Researcher: The target is the signaling pathway modulator ZraP from Pseudomonas.

Target sequence: MNKSRLLAGALLLSLAANVFLGSWLLTRSAHHSGFAQMQGDPGGPRLKHLMGRMQKLPDEQRQQIREKMRELAPQMQALVKASREQRQAIEQLMQAPQLDTGQLQAAFAGQREIQEKMQDLRQQMLIGIAGTLTPEQRVQLFQGKAR

Starting minibinder: DLKEIKEEIMELMELLLNEDDPDEAEEIMEEVFDIWFYLDKKLDELKAELEDSEDDDDDHDELEEEIKQVEFLLMILMFLMLIYMFRYPSQ

Modeller: All structures and binding changes here are computational predictions, not measurements.

Researcher: What is the expected effect of p.Glu4Met/p.Met85Trp on binding?

Modeller: Essentially none, so the starting design remains the reference. Position 4 makes no lasting contact either way. Binder Met85 lies against target Met76, Met118, Leu121 and Arg122. Tryptophan keeps Met76 and the backbone hydrogen bond to Arg122 but otherwise moves to Met69 and Met125, apparently trading one greasy patch for another.

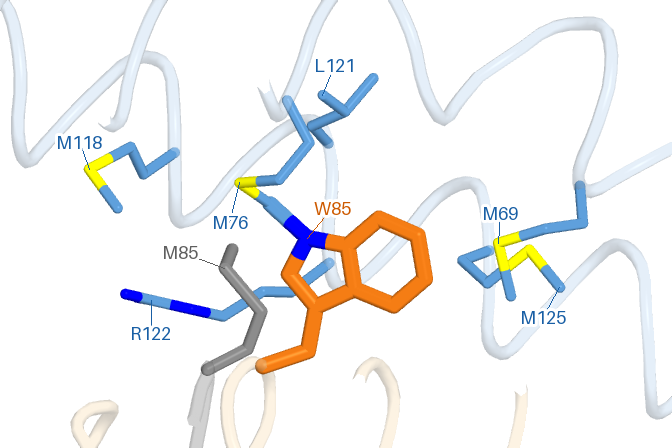
The p.Met85Trp site with target Met69, Met76, Met118, Leu121, Arg122 and Met125; old side chains are gray, new ones orange and target residues blue. Here and below, any dashes link polar atoms that lie close in one sampled model; the text goes by what most predictions agree on, which may be fewer bonds.

Researcher: Is p.Phe86Tyr predicted to improve on the reference?

Modeller: No, it is roughly equal. The ring stays against target Arg122 and exchanges Leu126 for Gln39, a polar neighbor that may suit the added hydroxyl.

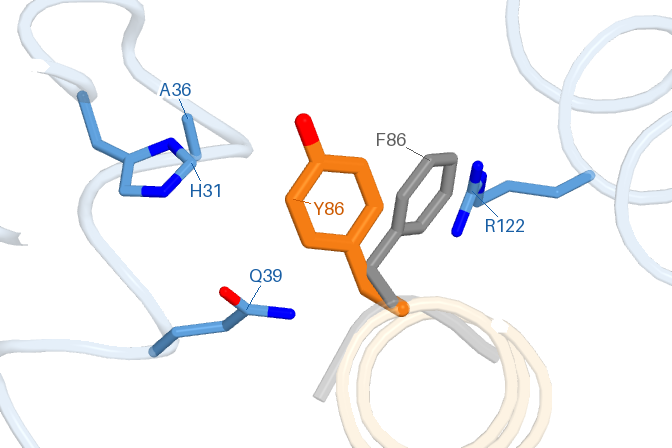
The p.Phe86Tyr site with target Gln39 and Arg122.

Researcher: Would p.Leu74Met/p.Met78Val hurt the binder's grip?

Modeller: No, the predicted grip improves, and this candidate becomes the reference. Leu74 only grazes target Arg66, while the longer methionine rests against it. The smaller Val78 keeps target Ile65 but gives up Met54 and Met69. The binder resettles, adding backbone hydrogen bonds from its Asp40 to Arg66 and its Phe72 to Gln55. Neither mutation can be credited alone.

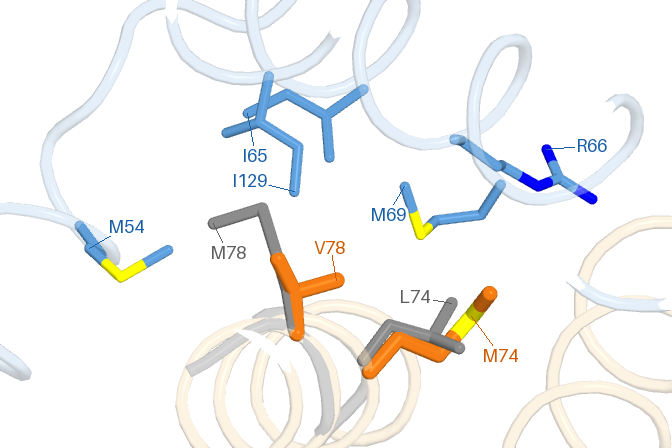
The p.Leu74Met/p.Met78Val sites with target Met54, Ile65, Arg66 and Met69.

Researcher: If I drop p.Glu27Arg/p.Phe72Tyr from the panel, do I miss a better binder?

Modeller: No, modelled binding is about the same. Reversing the charge at 27 removes a salt bridge to target Arg87, while Tyr72 contacts target Gln55 just as phenylalanine does. The bridge may be dispensable, or the effects may cancel.

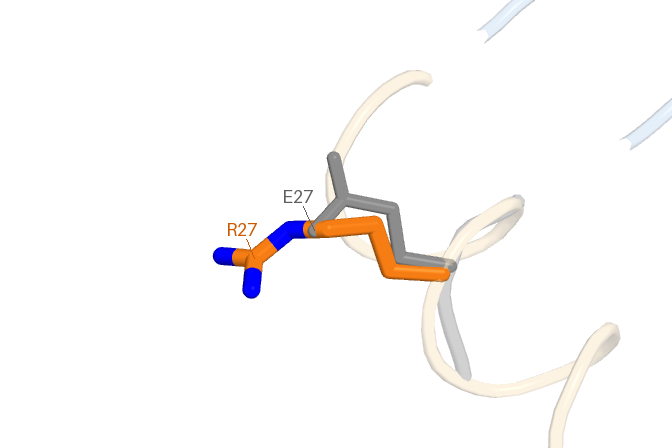
The p.Glu27Arg site, with no target residue close enough to draw.

Researcher: What should p.Leu43His/p.Glu71Pro do to binding?

Modeller: It is expected to make no real difference. His43 loosens leucine's contact with target Arg66, and Pro71 loses glutamate's salt bridge to target Arg62. Proline also tends to disrupt helices, so the contacts don't explain this tolerance.

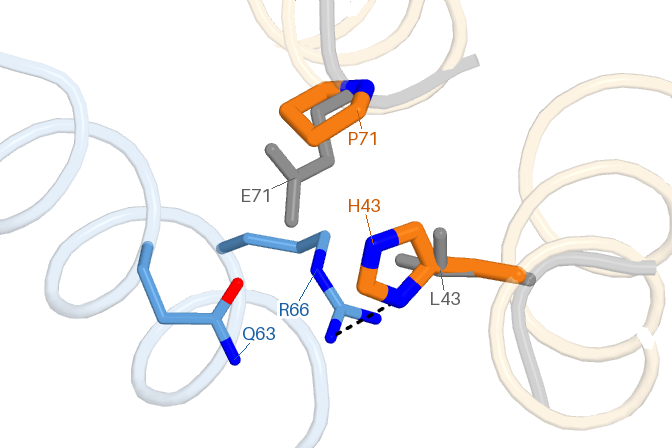
The p.Leu43His/p.Glu71Pro sites with target Gln63 and Arg66.

Researcher: Is p.Glu14Asp/p.Tyr84Ser an improvement?

Modeller: No, it is a predicted step backward. Neither acid at 14 holds on to the target. Binder Tyr84 leans on and hydrogen-bonds to target Arg122, whereas the short serine has no stable partner. Losing the ring is the likelier cause, though it isn't tested alone.

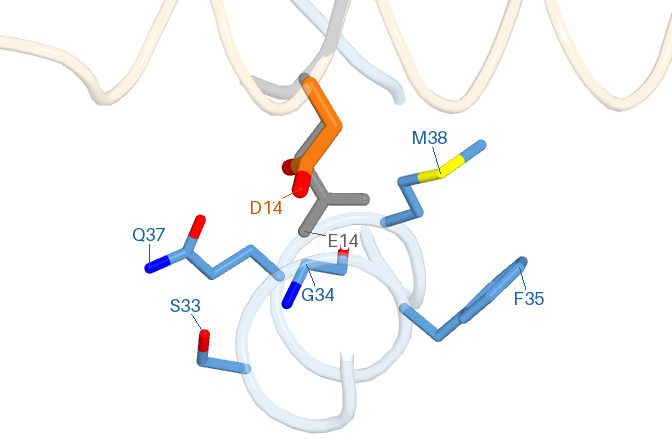
The p.Glu14Asp site with target Ser33, Gly34, Phe35, Gln37 and Met38.

Researcher: Would p.Glu8Leu/p.Leu82Lys weaken the grip?

Modeller: Yes, predicted binding falls sharply. Position 8 stays out of the interface. Leu82, on the binder's third helix, nestles against target Met54 and Ile129. Lysine leaves them for Phe142 and a hydrogen bond to the backbone of Leu141. Putting a charge on this hydrophobic patch is probably the main cost.

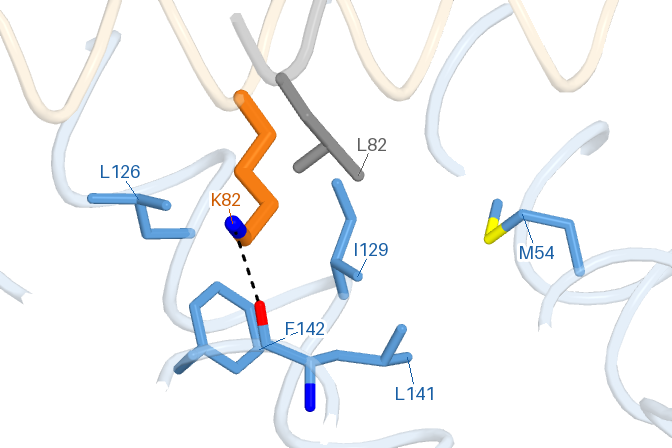
The p.Leu82Lys site with target Met54, Ile129, Leu141 and Phe142.

Researcher: Would leaving out p.Met74Gln mean missing a stronger binder?

Modeller: No, it is predicted to bind similarly. Glutamine only brushes target Arg66, which suggests that methionine's closer contact there is not essential.

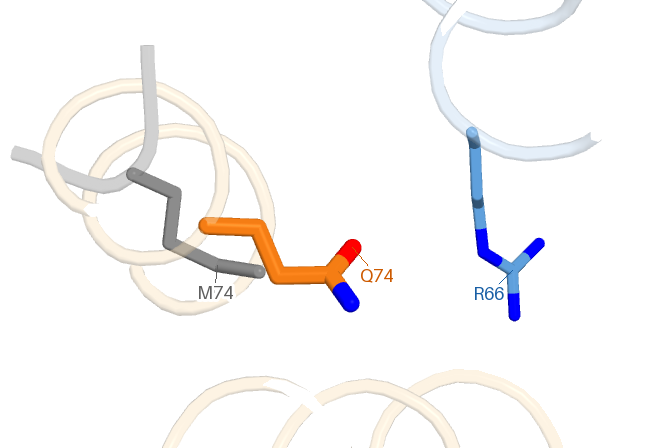
The p.Met74Gln site with target Arg66.

Researcher: What effect is expected from p.Pro22Ile?

Modeller: Stronger predicted binding, making this the new reference. Pro22, at the start of the binder's second helix, has no persistent contact. Isoleucine lies against target Arg87, whose long stem can accommodate a nonpolar neighbor. The binder also shifts, bringing its Met81 onto target Met69 and giving its Pro89 a backbone hydrogen bond to Arg122, so some benefit may be indirect.

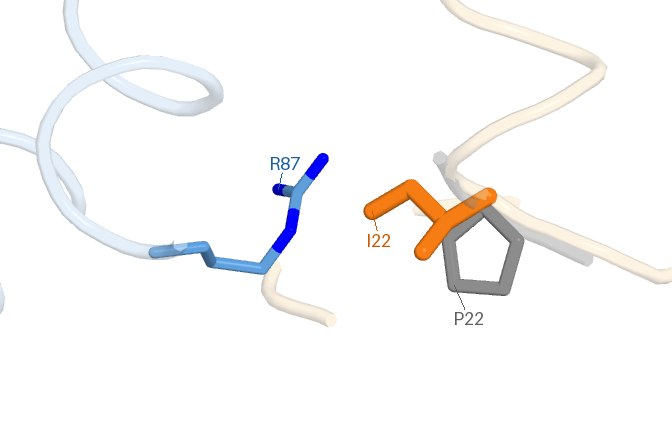
The p.Pro22Ile site with target Arg87.

Researcher: Does p.Met13Ile/p.Met75Leu beat the reference?

Modeller: No, it is predicted to be worse. Ile13 loses methionine's contact with target Met51. Binder Met75 spans target Met54, Arg62 and Ile65, while leucine merely skims Met54. Binder Phe79 also comes off target Leu47 and Leu50. The branched replacements may lack methionine's reach and flexibility, but their effects can't be separated.

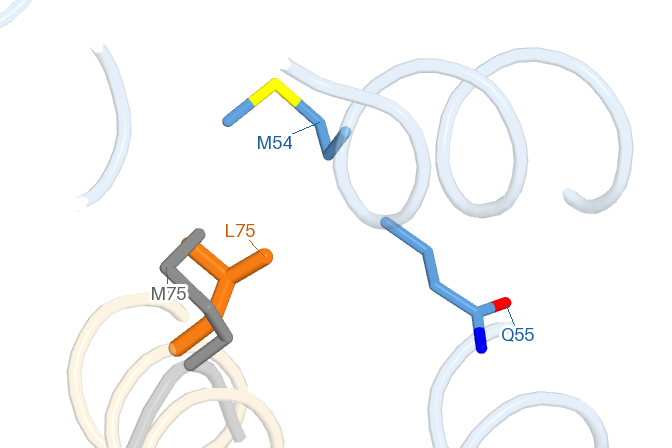
The p.Met75Leu site with target Met54 and Gln55.

Researcher: Would p.Phe72Tyr/p.Pro89Val harm binding?

Modeller: No, it is predicted to help, and both mutations enter the reference. Tyr72 again keeps the same contacts with target Gln55. In the binder's tail, Val89 retains the backbone hydrogen bond to Arg122 and adds side-chain contact with target Met118, Gln119 and Arg122. Neighboring Ser90 gains a backbone hydrogen bond to Gln119. The new contacts point to valine, although no candidate isolates it.

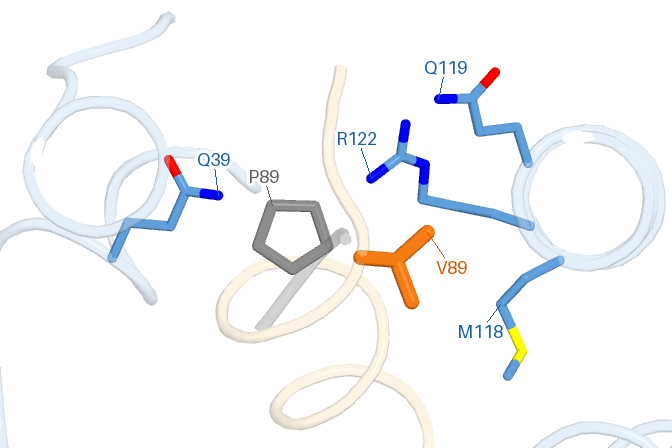
The p.Pro89Val site with target Met118, Gln119 and Arg122.

Researcher: Do I lose a better binder by skipping p.Glu27Asp?

Modeller: No, predicted binding is about level. Either acid forms a salt bridge with target Arg84. Binder Glu30 loses its own bridge to that arginine while Ser90 gains hydrogen bonding to target Gln115, possibly an even trade.

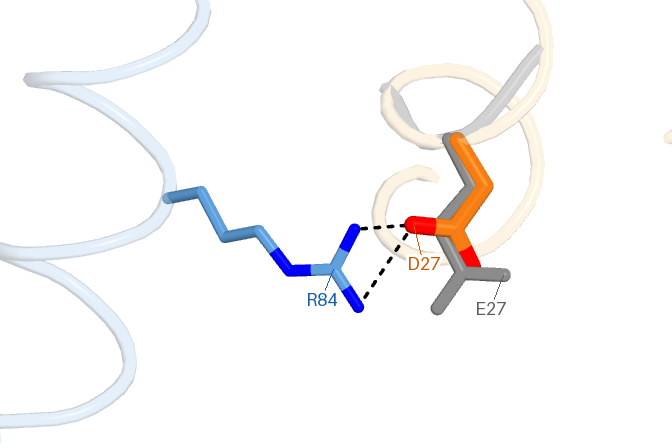
The p.Glu27Asp site with target Arg84.

Researcher: How is p.Leu43Val expected to affect binding?

Modeller: No appreciable change is expected. Valine sits closer against target Arg66, and binder Asp44 and Lys68 gain salt bridges to target Arg66 and Asp59. Binder Tyr72 loses its backbone hydrogen bond to Gln55. Extra contacts evidently don't guarantee a gain.

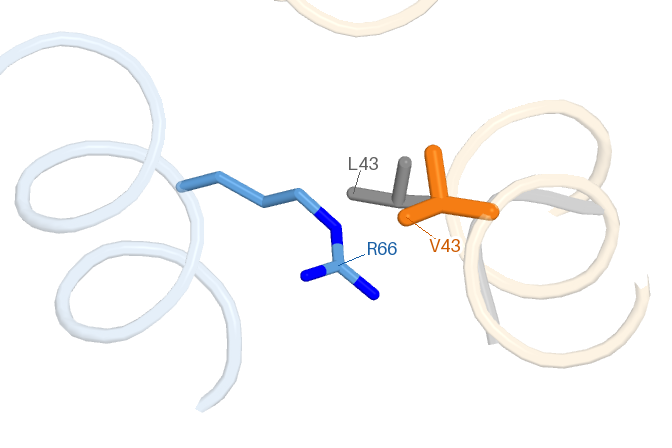
The p.Leu43Val site with target Arg66.

Researcher: Is p.Glu71Ala a step up from the reference?

Modeller: No, the two are predicted to be comparable. Glu71 forms a salt bridge with target Arg66 in the reference, and alanine cannot. Binder Asp44 takes over that pairing, which may compensate.

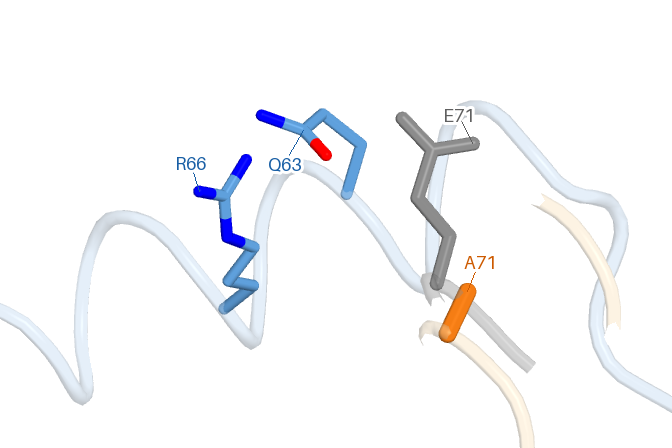
The p.Glu71Ala site with target Gln63 and Arg66.

Researcher: Would p.Val78Thr loosen the binder's hold?

Modeller: No, modelled binding holds steady. Val78 by now rests on target Met69, and so does threonine. Its similar branched shape probably makes the hydroxyl tolerable.

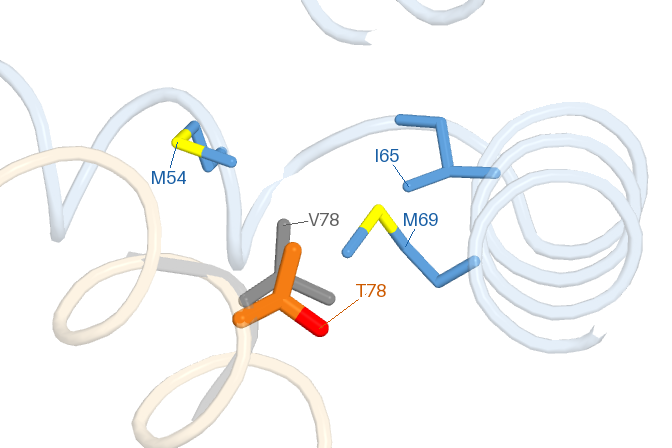
The p.Val78Thr site with target Met54, Ile65 and Met69.

Researcher: Would dropping p.Glu71Gly/p.Gln91Glu cost me a better binder?

Modeller: No, it is predicted to bind much like the reference. Glycine gives up the bridge to target Arg66, and binder Asp44 again steps in. At the binder's tip, both glutamine and glutamate hardly reach target Gln119 and Arg122, so the added charge finds no firm partner.

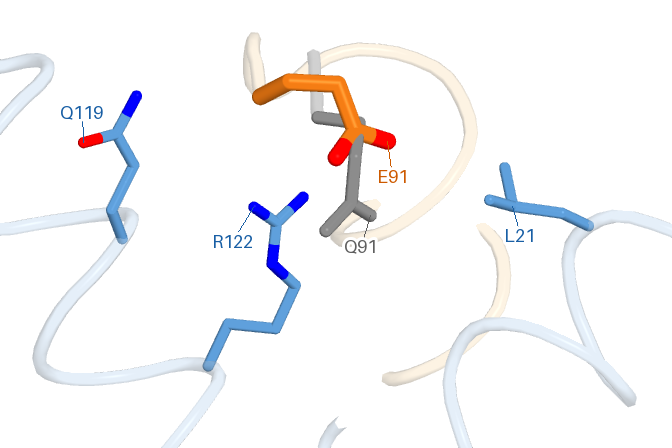
The p.Gln91Glu site with target Gln119 and Arg122.

Researcher: Which design is best overall?

Modeller: The one carrying p.Pro22Ile/p.Phe72Tyr/p.Leu74Met/p.Met78Val/p.Pro89Val. It is predicted to bind far better than the starting design, with a confidently modelled interface.

Final sequence: DLKEIKEEIMELMELLLNEDDIDEAEEIMEEVFDIWFYLDKKLDELKAELEDSEDDDDDHDELEEEIKQVEYLMMILVFLMLIYMFRYVSQ

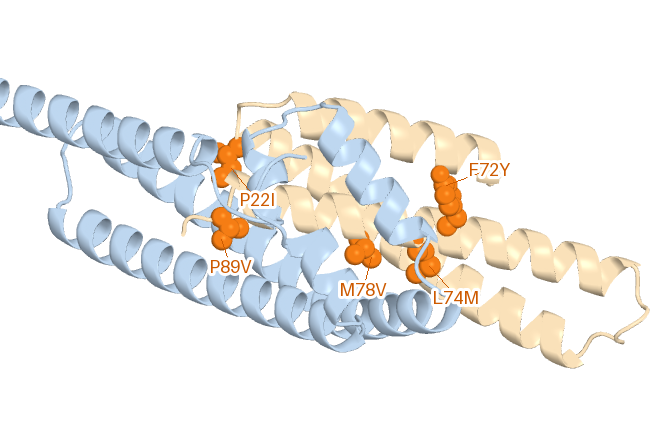
The final complex, with the target pale blue, the binder pale orange and side chains that differ from the start as orange spheres.

Researcher: What does this target want from a binder?

Modeller: The predictions favor a hydrophobic third helix against the target's methionine-rich surface. That means binder Met75 at target Ile65, Phe79 at Leu47, Leu50 and Met51, Leu82 at Met54, Met125 and Ile129, and large side chains at 84 to 86 around Met76, Val80 and Arg122. On the second helix, Phe33, Trp36 and Phe37 cover the target from Met69 to Val80, though no mutation tests them.

At the edges, the predictions favor branched nonpolar residues, with Ile22 against target Arg87 and probably Val89 against Met118, Gln119 and Arg122. Binder acids at 23, 26, 27, 30, 40 and 44 complement target Arg70, Arg84 and Arg87, but the individual salt bridges probed, at 27 and 71, appear dispensable.

The changes to avoid are a charge at 82, a small polar residue at 84, and replacing Met13 and Met75 together with branched residues, bearing in mind that each warning comes from a double mutation.